Shaping a minibinder against a PilT domain protein

The surface this binder covers is a mostly helical face of a PilT domain protein from Thermodesulfobacteriota. Leucines and other hydrophobic side chains lie among glutamates, lysines and a few other polar residues, and nearby loops complete the site. The binder has 85 residues and meets this face with its first helix.

Target sequence: MKEDRVFVDTNIWIYGLTESELEADKNKREISLLVLEELLKQQAQIFISIQVVNECHWNLVRKFELPDEKVVKLIHENVIKITNIVSLHLTTYMKANTLRIRYNLSFWDSLIVASALESNCSILYTEDMQDGQVIENRLKIVNPFSGI

Starting binder sequence: NNKEKIERKIKEAIFEVNSFRFPLKLIKFEIEAIIKVVKKSKDEKLKEEKVKKLKELYEEVDKLEKEREKVKKKLKKLLKKLKKQ

Predicted starting complex, target first:
């Protein structure tokens, strides 16, 4: 039967993988974990790009002051093993530029959207775009934090 | 300084504890799925294969939970050291 194909943006991973003393971040952590755990339970195909992997690594090393060795292990066990990781190609760059202009997206957001479309995803989970927006009549933007 | 070194080790231990979350969840969801198949199936050979797989998965869960508890124990010791600073 058809399995859901979903793309999960960087902030969802960071909230789920890290601890914060701020109550708002604790709520976002719990929501992020619920989204990810439900996707695993439903056996959805979870997609990310190498951009998402790189951003996760950079955030954990730089902002949370974790050693590279431990970050590599954490990403391997909690991100890489449960996702389909797509590379960025010249075609991704070209599609991103079209989408950037058409939807007035930031460059980095347009790359994520292009990657999700190239992976035939129906949903993109992200904090940074308009919840409920539909891209190219087939990719729905879902901000799981929009009800906070 | 010694306080900063302890605090860094505490942060690392917390992230290490968290790193067991999705591996354990994945295995536990697989266990749940297999139990449903076993309960519904009339195929005794399939049931035997699935029960063998369940044993392997439960052993892996036990191993991972024991590893996580070792890190939690290390974290507790680090918190006591920090309190003494």
């Amino acid at each position: 039967m058809k399995e859901d194909r979903v793309f999960v943006d960087t902030n969802i991973w960071i909230y789920g993988l890290t601890e914060s003393e701020l109550e708002a971040d604790k709520n976002k952590r719990e929501i992020s974990l619920l989204v990810l755990e439900e996707l695993l339970k439903q056996q959805a195909q979870i997609f990310i790009s190498i951009q998402v992997v790189n951003e996760c690594h950079w955030n954990l090393v730089r902002k949370f002051e974790l050693p590279d060795e431990k970050v590599v292990k954490l990403i391997h066990e909690n991100v890489i093993k449960i996702t389909n990781i797509v590379s960025l190609h010249l075609t991704t760059y070209m599609k991103a530029n079209t989408l950037r202009i058409r939807y007035n997206l930031s460059f980095w957001d347009s790359l994520i959207v292009a990657s999700a479309l190239e992976s035939n995803c129906s949903i993109l989970y992200t904090e940074d775009m308009q919840d409920g927006q539909v891209i190219e009549n087939r990719l729905k933007i879902v901000n799981p934090f929009s009800g906070i | 300084n010694n306080k900063e070194k302890i605090e860094r080790k505490i942060k690392e231990a917390i992230f290490e504890v968290n790193s067991f979350r999705f591996p354990l969840k994945l295995i536990k969801f697989e266990i749940e799925a297999i139990i449903k198949v076993v309960k519904k199936s009339k195929d005794e050979k399939l049931k035997e294969e699935k029960v063998k797989k369940l044993k392997e998965l439960y052993e892996e869960v036990d191993k991972l939970e024991k590893e996580r508890e070792k890190v939690k124990k290390k974290l507790k010791k680090l918190l006591k050291k920090l309190k003494k600073q």

Every structure and binding outcome here comes from computation, with nothing measured by experiment. Each step makes one or more substitutions in the current lead, the best binder so far, which at first is the starting design.

Binder F22 rests against target L33, L36, N78 and I82, with a backbone hydrogen bond to N78, while binder F29 lies on target L40 and K41. Gain, loss or no change from F22W/F29R? A predicted loss, so the pair is dropped. The binder can no longer be placed reliably on the target. Tryptophan may be too bulky, or arginine may be unwelcome beside target K41, but the two effects cannot be separated.

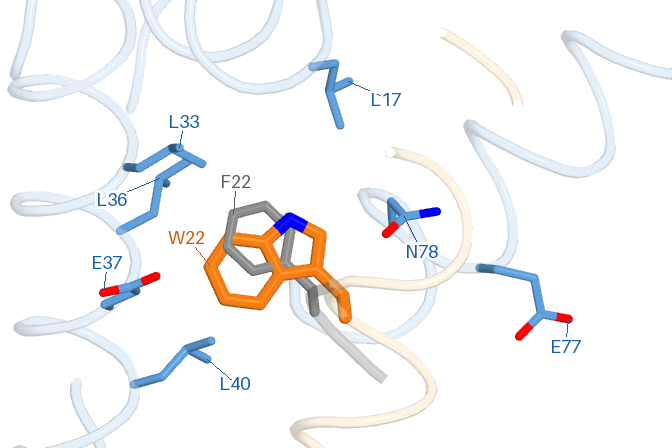
F22W among target residues including L33, L36 and N78, with the old side chain in gray, the new one in orange and the target's residues in blue. These views use one predicted model apiece and draw its polar contacts as dashes; some don't hold up in repeat predictions, and the text doesn't count them.

Binder K25 lies against target E37 and forms a salt bridge with it. Does K25N cost us anything in binding? No cost is predicted; binding holds, and the current lead stays. Asparagine hydrogen-bonds to the same glutamate, which suggests that a neutral polar contact can stand in for the charge pair.

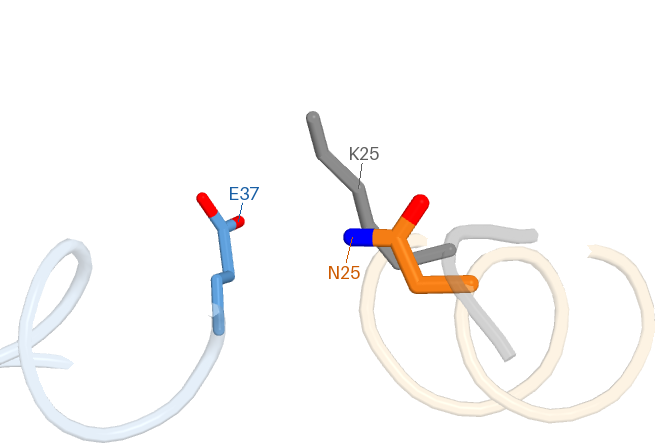
K25N beside target E37.

Would K25R/F29L, which replaces both the lysine paired with target E37 and the ring on target L40 and K41, hurt how this binder sticks? No, the model shows no real effect, and neither substitution is kept. Leucine covers the same two residues as the ring, while arginine only grazes them and makes no bridge to target E37. Neither that bridge nor the ring seems essential.

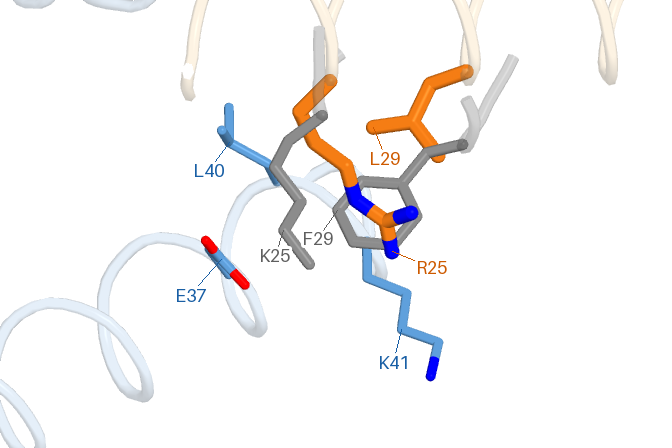
K25R/F29L with target E37, L40 and K41.

Binder F15 nestles among target T18, F64, L66 and L74. Does F15W weaken binding? Yes, it is predicted to, and phenylalanine stays. No dependable bound arrangement emerges, so there are no new contacts to inspect. A plausible reading is that this largely hydrophobic patch cannot accommodate the larger indole ring.

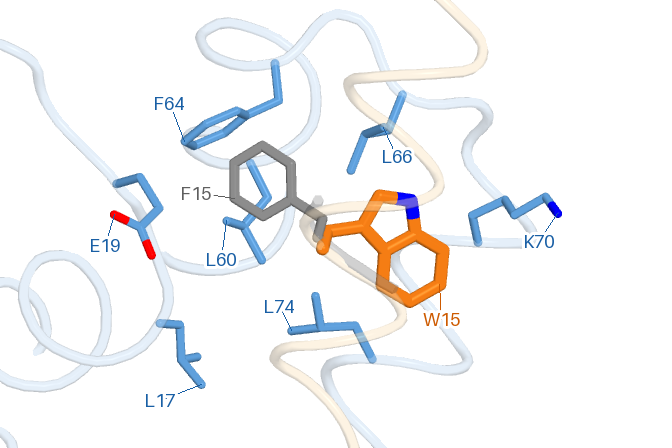
F15W near target residues including F64, L66 and L74.

Gain, loss or no change from F29Y, which adds a hydroxyl to the binder ring lying on target L40 and K41? No change in predicted binding, so the current lead stands. Tyrosine keeps both contacts, and binder F22 now also reaches target L40. The site probably has room for a hydroxyl but little use for one.

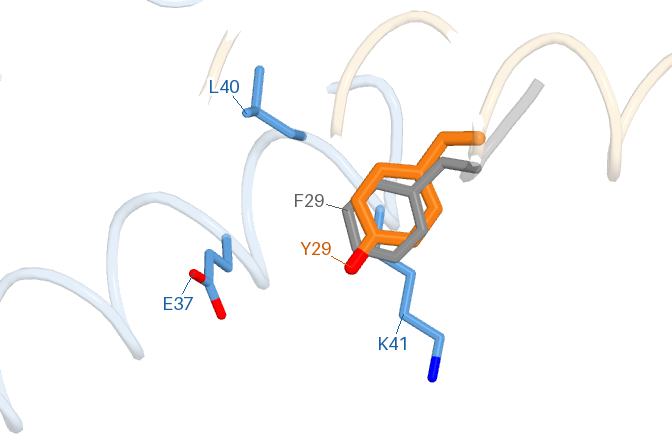
F29Y with target E37, L40 and K41.

Binder R8 only brushes E65, in a loop of the target. Does R8H cost any binding? No, computed binding holds about level, and the substitution is not carried forward. Histidine sits more closely against target E65, but this contact appears to count for little.

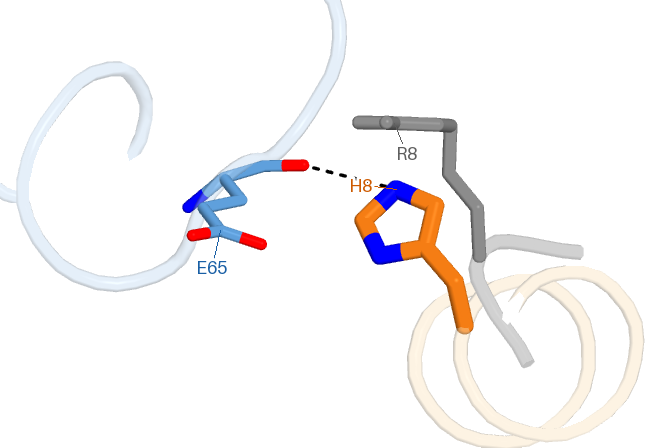
R8H beside target E65.

Binder I14 makes glancing contact with target E19, and binder L26 has no lasting contact with the target. Would I14T/L26A hurt the binder's grip? No, it is predicted to help, and this design becomes the current lead. Binder T14 has no consistent partner, while binder A26 settles against target L40. The small alanine may let the helix sit closer, or threonine may suit the polar surroundings better than isoleucine. Neither is tested alone, so the credit belongs to the pair.

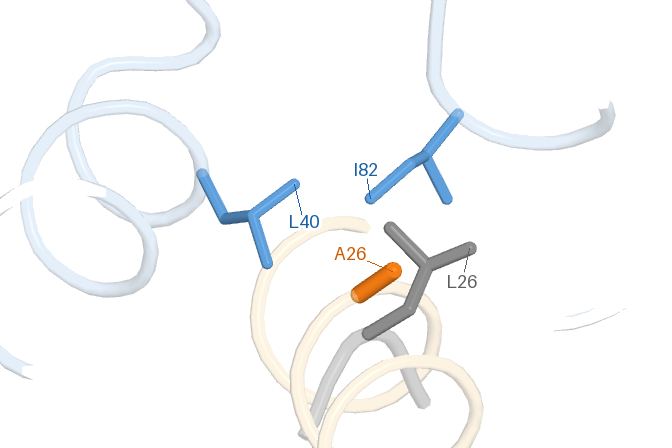
L26A with target L40 and I82.

In the current lead, binder F29 still covers target L40 and K41. Does F29S weaken binding? No, it strengthens it in the model, and S29 is carried forward. Serine only skims target L40, K41 and Q43. Elsewhere, binder R21 gains contact with target E37 and binder F22 with target W13 and L40, while binder A26 eases off L40. Removing the ring may let the helix settle differently, an example of how a side chain can touch the target without being the best choice there.

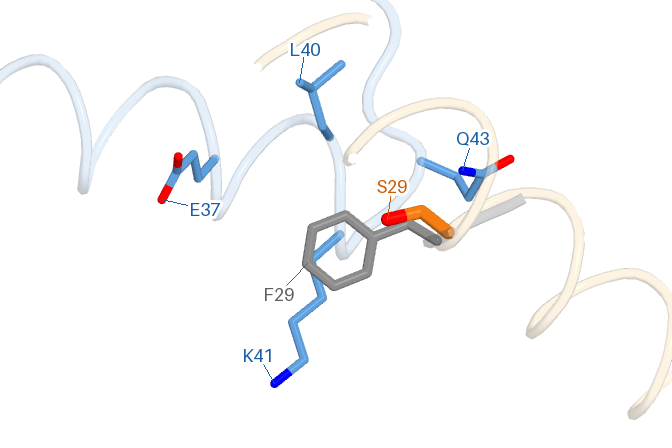
F29S with target E37, L40, K41 and Q43.

The binder's E30 is just within reach of target Q43. Does E30I cost us anything? Yes, a great deal of predicted binding is lost, and glutamate stays. The model finds no convincing way to seat the binder. A hydrophobic, beta-branched side chain may suit this polar edge poorly, although the faint original contact does not explain so large a loss.

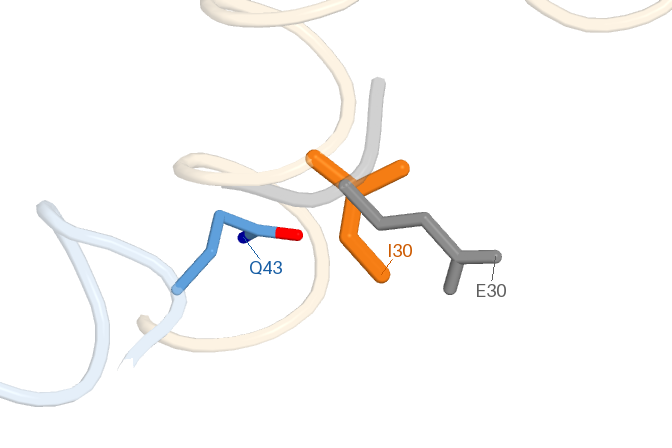
Binder E30I beside target Q43.

Binder F22 now touches target W13, L17, L33, L36, E37, L40, N78 and I82, while binder A26 lightly meets target L40 and I82. Would F22I/A26V hurt how the binder sticks? Yes, it is predicted to hurt badly, and the pair is discarded. The binder's position on the target becomes uncertain. Both new residues branch close to the backbone, which can disfavor a helix and crowd a close interface, but either or both could be responsible.

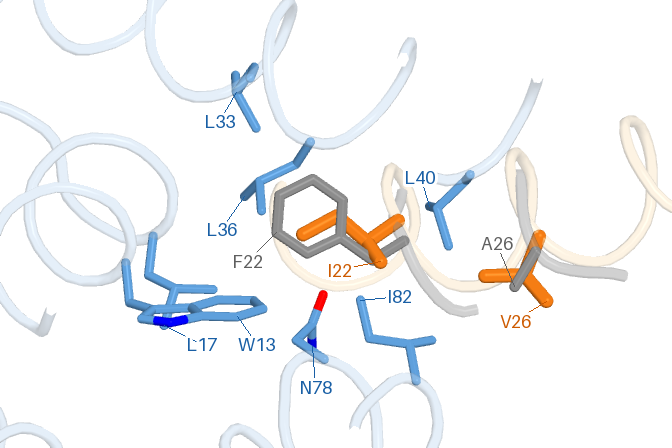
F22I/A26V among target residues including L33, L36, L40 and I82.

Binder S19 sits against target L74 and has a backbone hydrogen bond with target N78. Does S19N weaken binding? Yes, the predicted drop is large, so serine stays. Asparagine keeps both interactions, and binder E16 gains a salt bridge to target K70. However, binder R21 loses its packing against target E37, and binder F22 loses target W13. The larger residue may nudge the helix out of place, though these changes hardly account for the size of the drop.

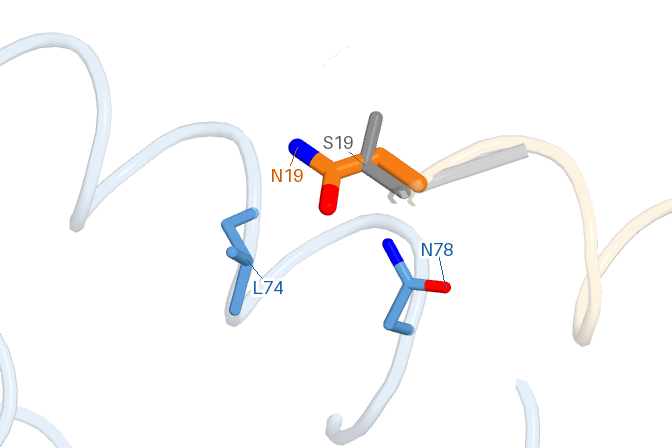
S19N with target L74 and N78.

Does F22L, which replaces the binder ring spanning target W13, L33, L36, I82 and their neighbors, weaken binding? No, it greatly strengthens predicted binding, and this design becomes the current lead. Leucine keeps to target L33 and L36. Binder R21 gains a salt bridge to target E30 while losing its packing on target E37, binder A26 returns to target L40, and binder E12 trades its salt bridge with target K70 for packing against it. Leucine is compact, hydrophobic and comfortable in a helix, so it may fit the hollow in a way that lets its neighbors seat better.

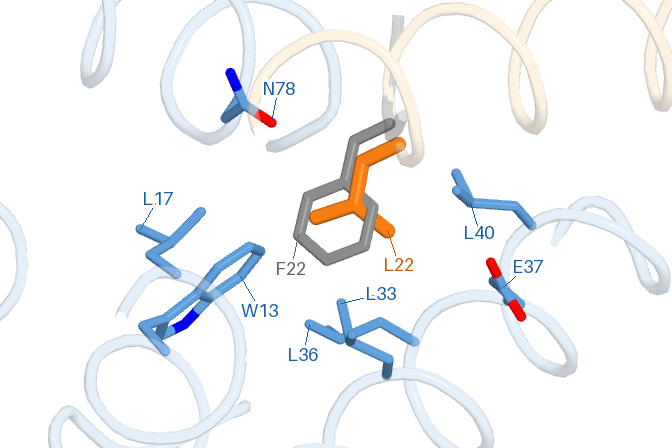
F22L among target residues including W13, L33, L36 and L40.

Binder R21 now forms salt bridges with target E30 and E37 and lies along target L33, though it is also near the positive charge of target R29. Gain, loss or no change from R21N? A predicted loss, and arginine is retained. Asparagine finds no stable partner, and binder L22 loses target L33, while binder E12 returns to a salt bridge with target K70. A short, neutral side chain probably lacks the reach and charge these glutamates call for.

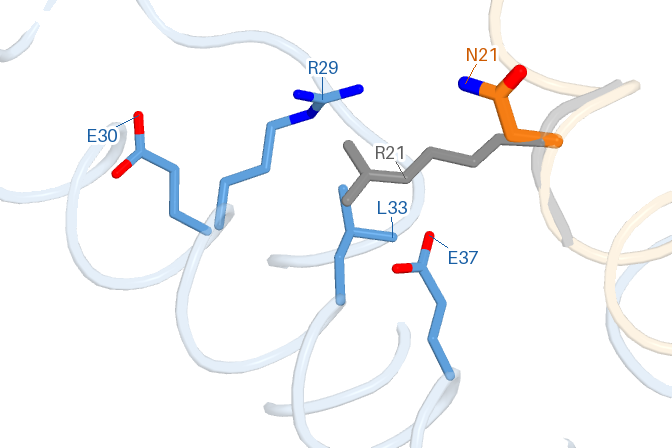
R21N with target R29, E30, L33 and E37.

Binder K11 hydrogen-bonds to the backbone of target F64, and binder F15 rests on target T18, F64 and L66. Is there a binding cost to K11R/F15M? None is predicted, but there is no clear gain either, so the current lead stays. Binder R11 holds no regular contact, and methionine lies against target T18, E19 and L66. Binder T14 picks up target E19, and binder R21 packs against target E37. Flexible, hydrophobic methionine may be a fair replacement for the ring, or gains and losses may cancel.

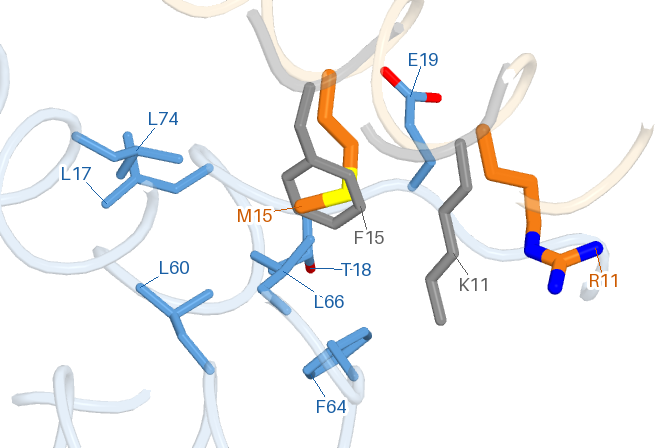
K11R/F15M near target residues including T18, E19, F64 and L66.

Would E30N, at the binder position that only grazes target Q43, hurt the interaction? No, no real effect is expected, and the substitution is not adopted. Asparagine forms a hydrogen bond with target Q43, which may bring little because water can satisfy the same groups. Set beside E30I, this suggests that polarity matters more here than negative charge.

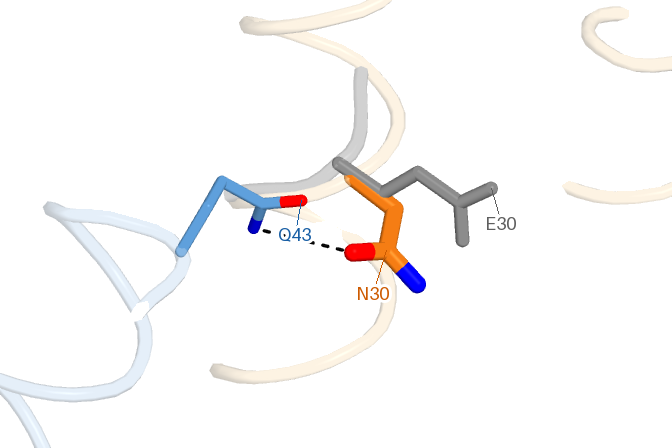
Binder E30N beside target Q43.

R21D reverses the charge of the binder residue that bridges target E30 and E37 and lies on target L33, close to target R29. Does it weaken binding? Yes, by a large margin in the prediction, and arginine stays. Aspartate pairs with target R29, and binder E12 and K25 gain salt bridges to target K70 and E37 while losing packing on K70 and L40, respectively. These new pairs apparently cannot replace arginine's long reach across target L33 to both glutamates.

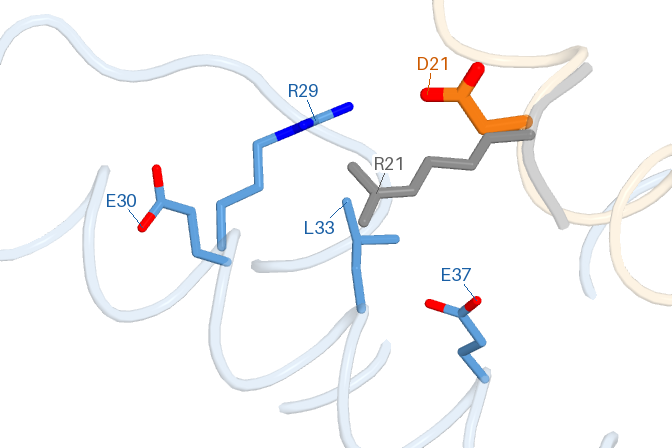
R21D with target R29, E30, L33 and E37.

Gain, loss or no change from F15N, which puts a small amide in place of the binder ring on target T18, F64 and L66? A computed loss, so phenylalanine is kept. Asparagine makes only faint contact with target L17, T18, E19 and L66, although binder R21 gains packing against target E37. Together with the tryptophan and methionine results, this points to a patch that prefers a hydrophobic side chain of moderate bulk.

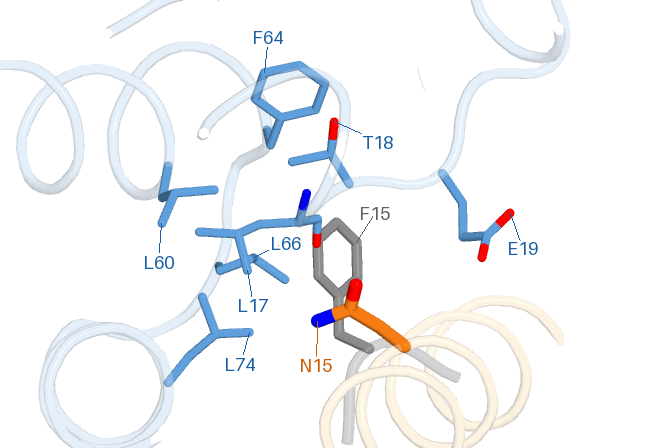
F15N near target residues including T18, E19, F64 and L66.

The best design overall carries I14T/F22L/L26A/F29S. It is predicted to bind far better than the starting design, and its interface is modelled with confidence.

Final binder sequence: NNKEKIERKIKEATFEVNSFRLPLKAIKSEIEAIIKVVKKSKDEKLKEEKVKKLKELYEEVDKLEKEREKVKKKLKKLLKKLKKQ

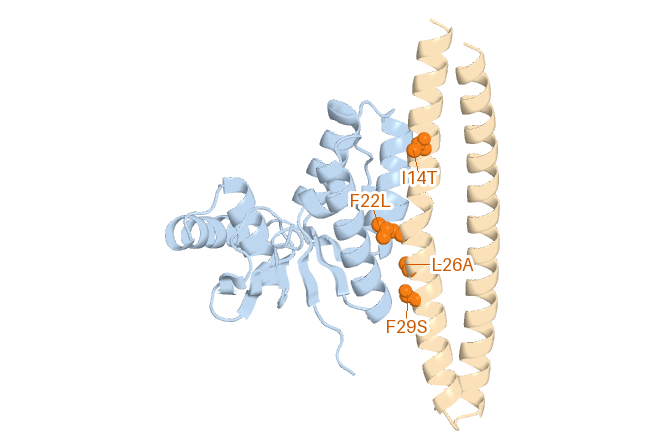
The whole final complex, with the target in pale blue, the binder in pale orange and the side chains that differ from the start as orange spheres.

Against this target, the predictions favor a helix whose interface is carried by binder positions 15, 19, 21 and 22. Position 15 suits phenylalanine against target T18, F64 and L66, with methionine tolerated alongside K11R. Position 19 favors a small serine beside target L74 and N78. Position 21 favors the length and positive charge of arginine, reaching target E30 and E37, and position 22 does best with leucine on target L33 and L36. Near target L40, small binder residues fare well: serine at 29, and alanine at 26, whose benefit is seen only together with threonine at 14. Binder positions 8 and 25 tolerate the polar replacements tried.

The predictions argue against tryptophan or asparagine at binder position 15, asparagine at 19, a short neutral or acidic residue at 21, and isoleucine in place of a polar residue at 30, as well as the pairs F22W/F29R and F22I/A26V. Extra bulk or an extra contact does not reliably raise predicted binding here, and the favored side chains seem to be those that let the whole helix sit well.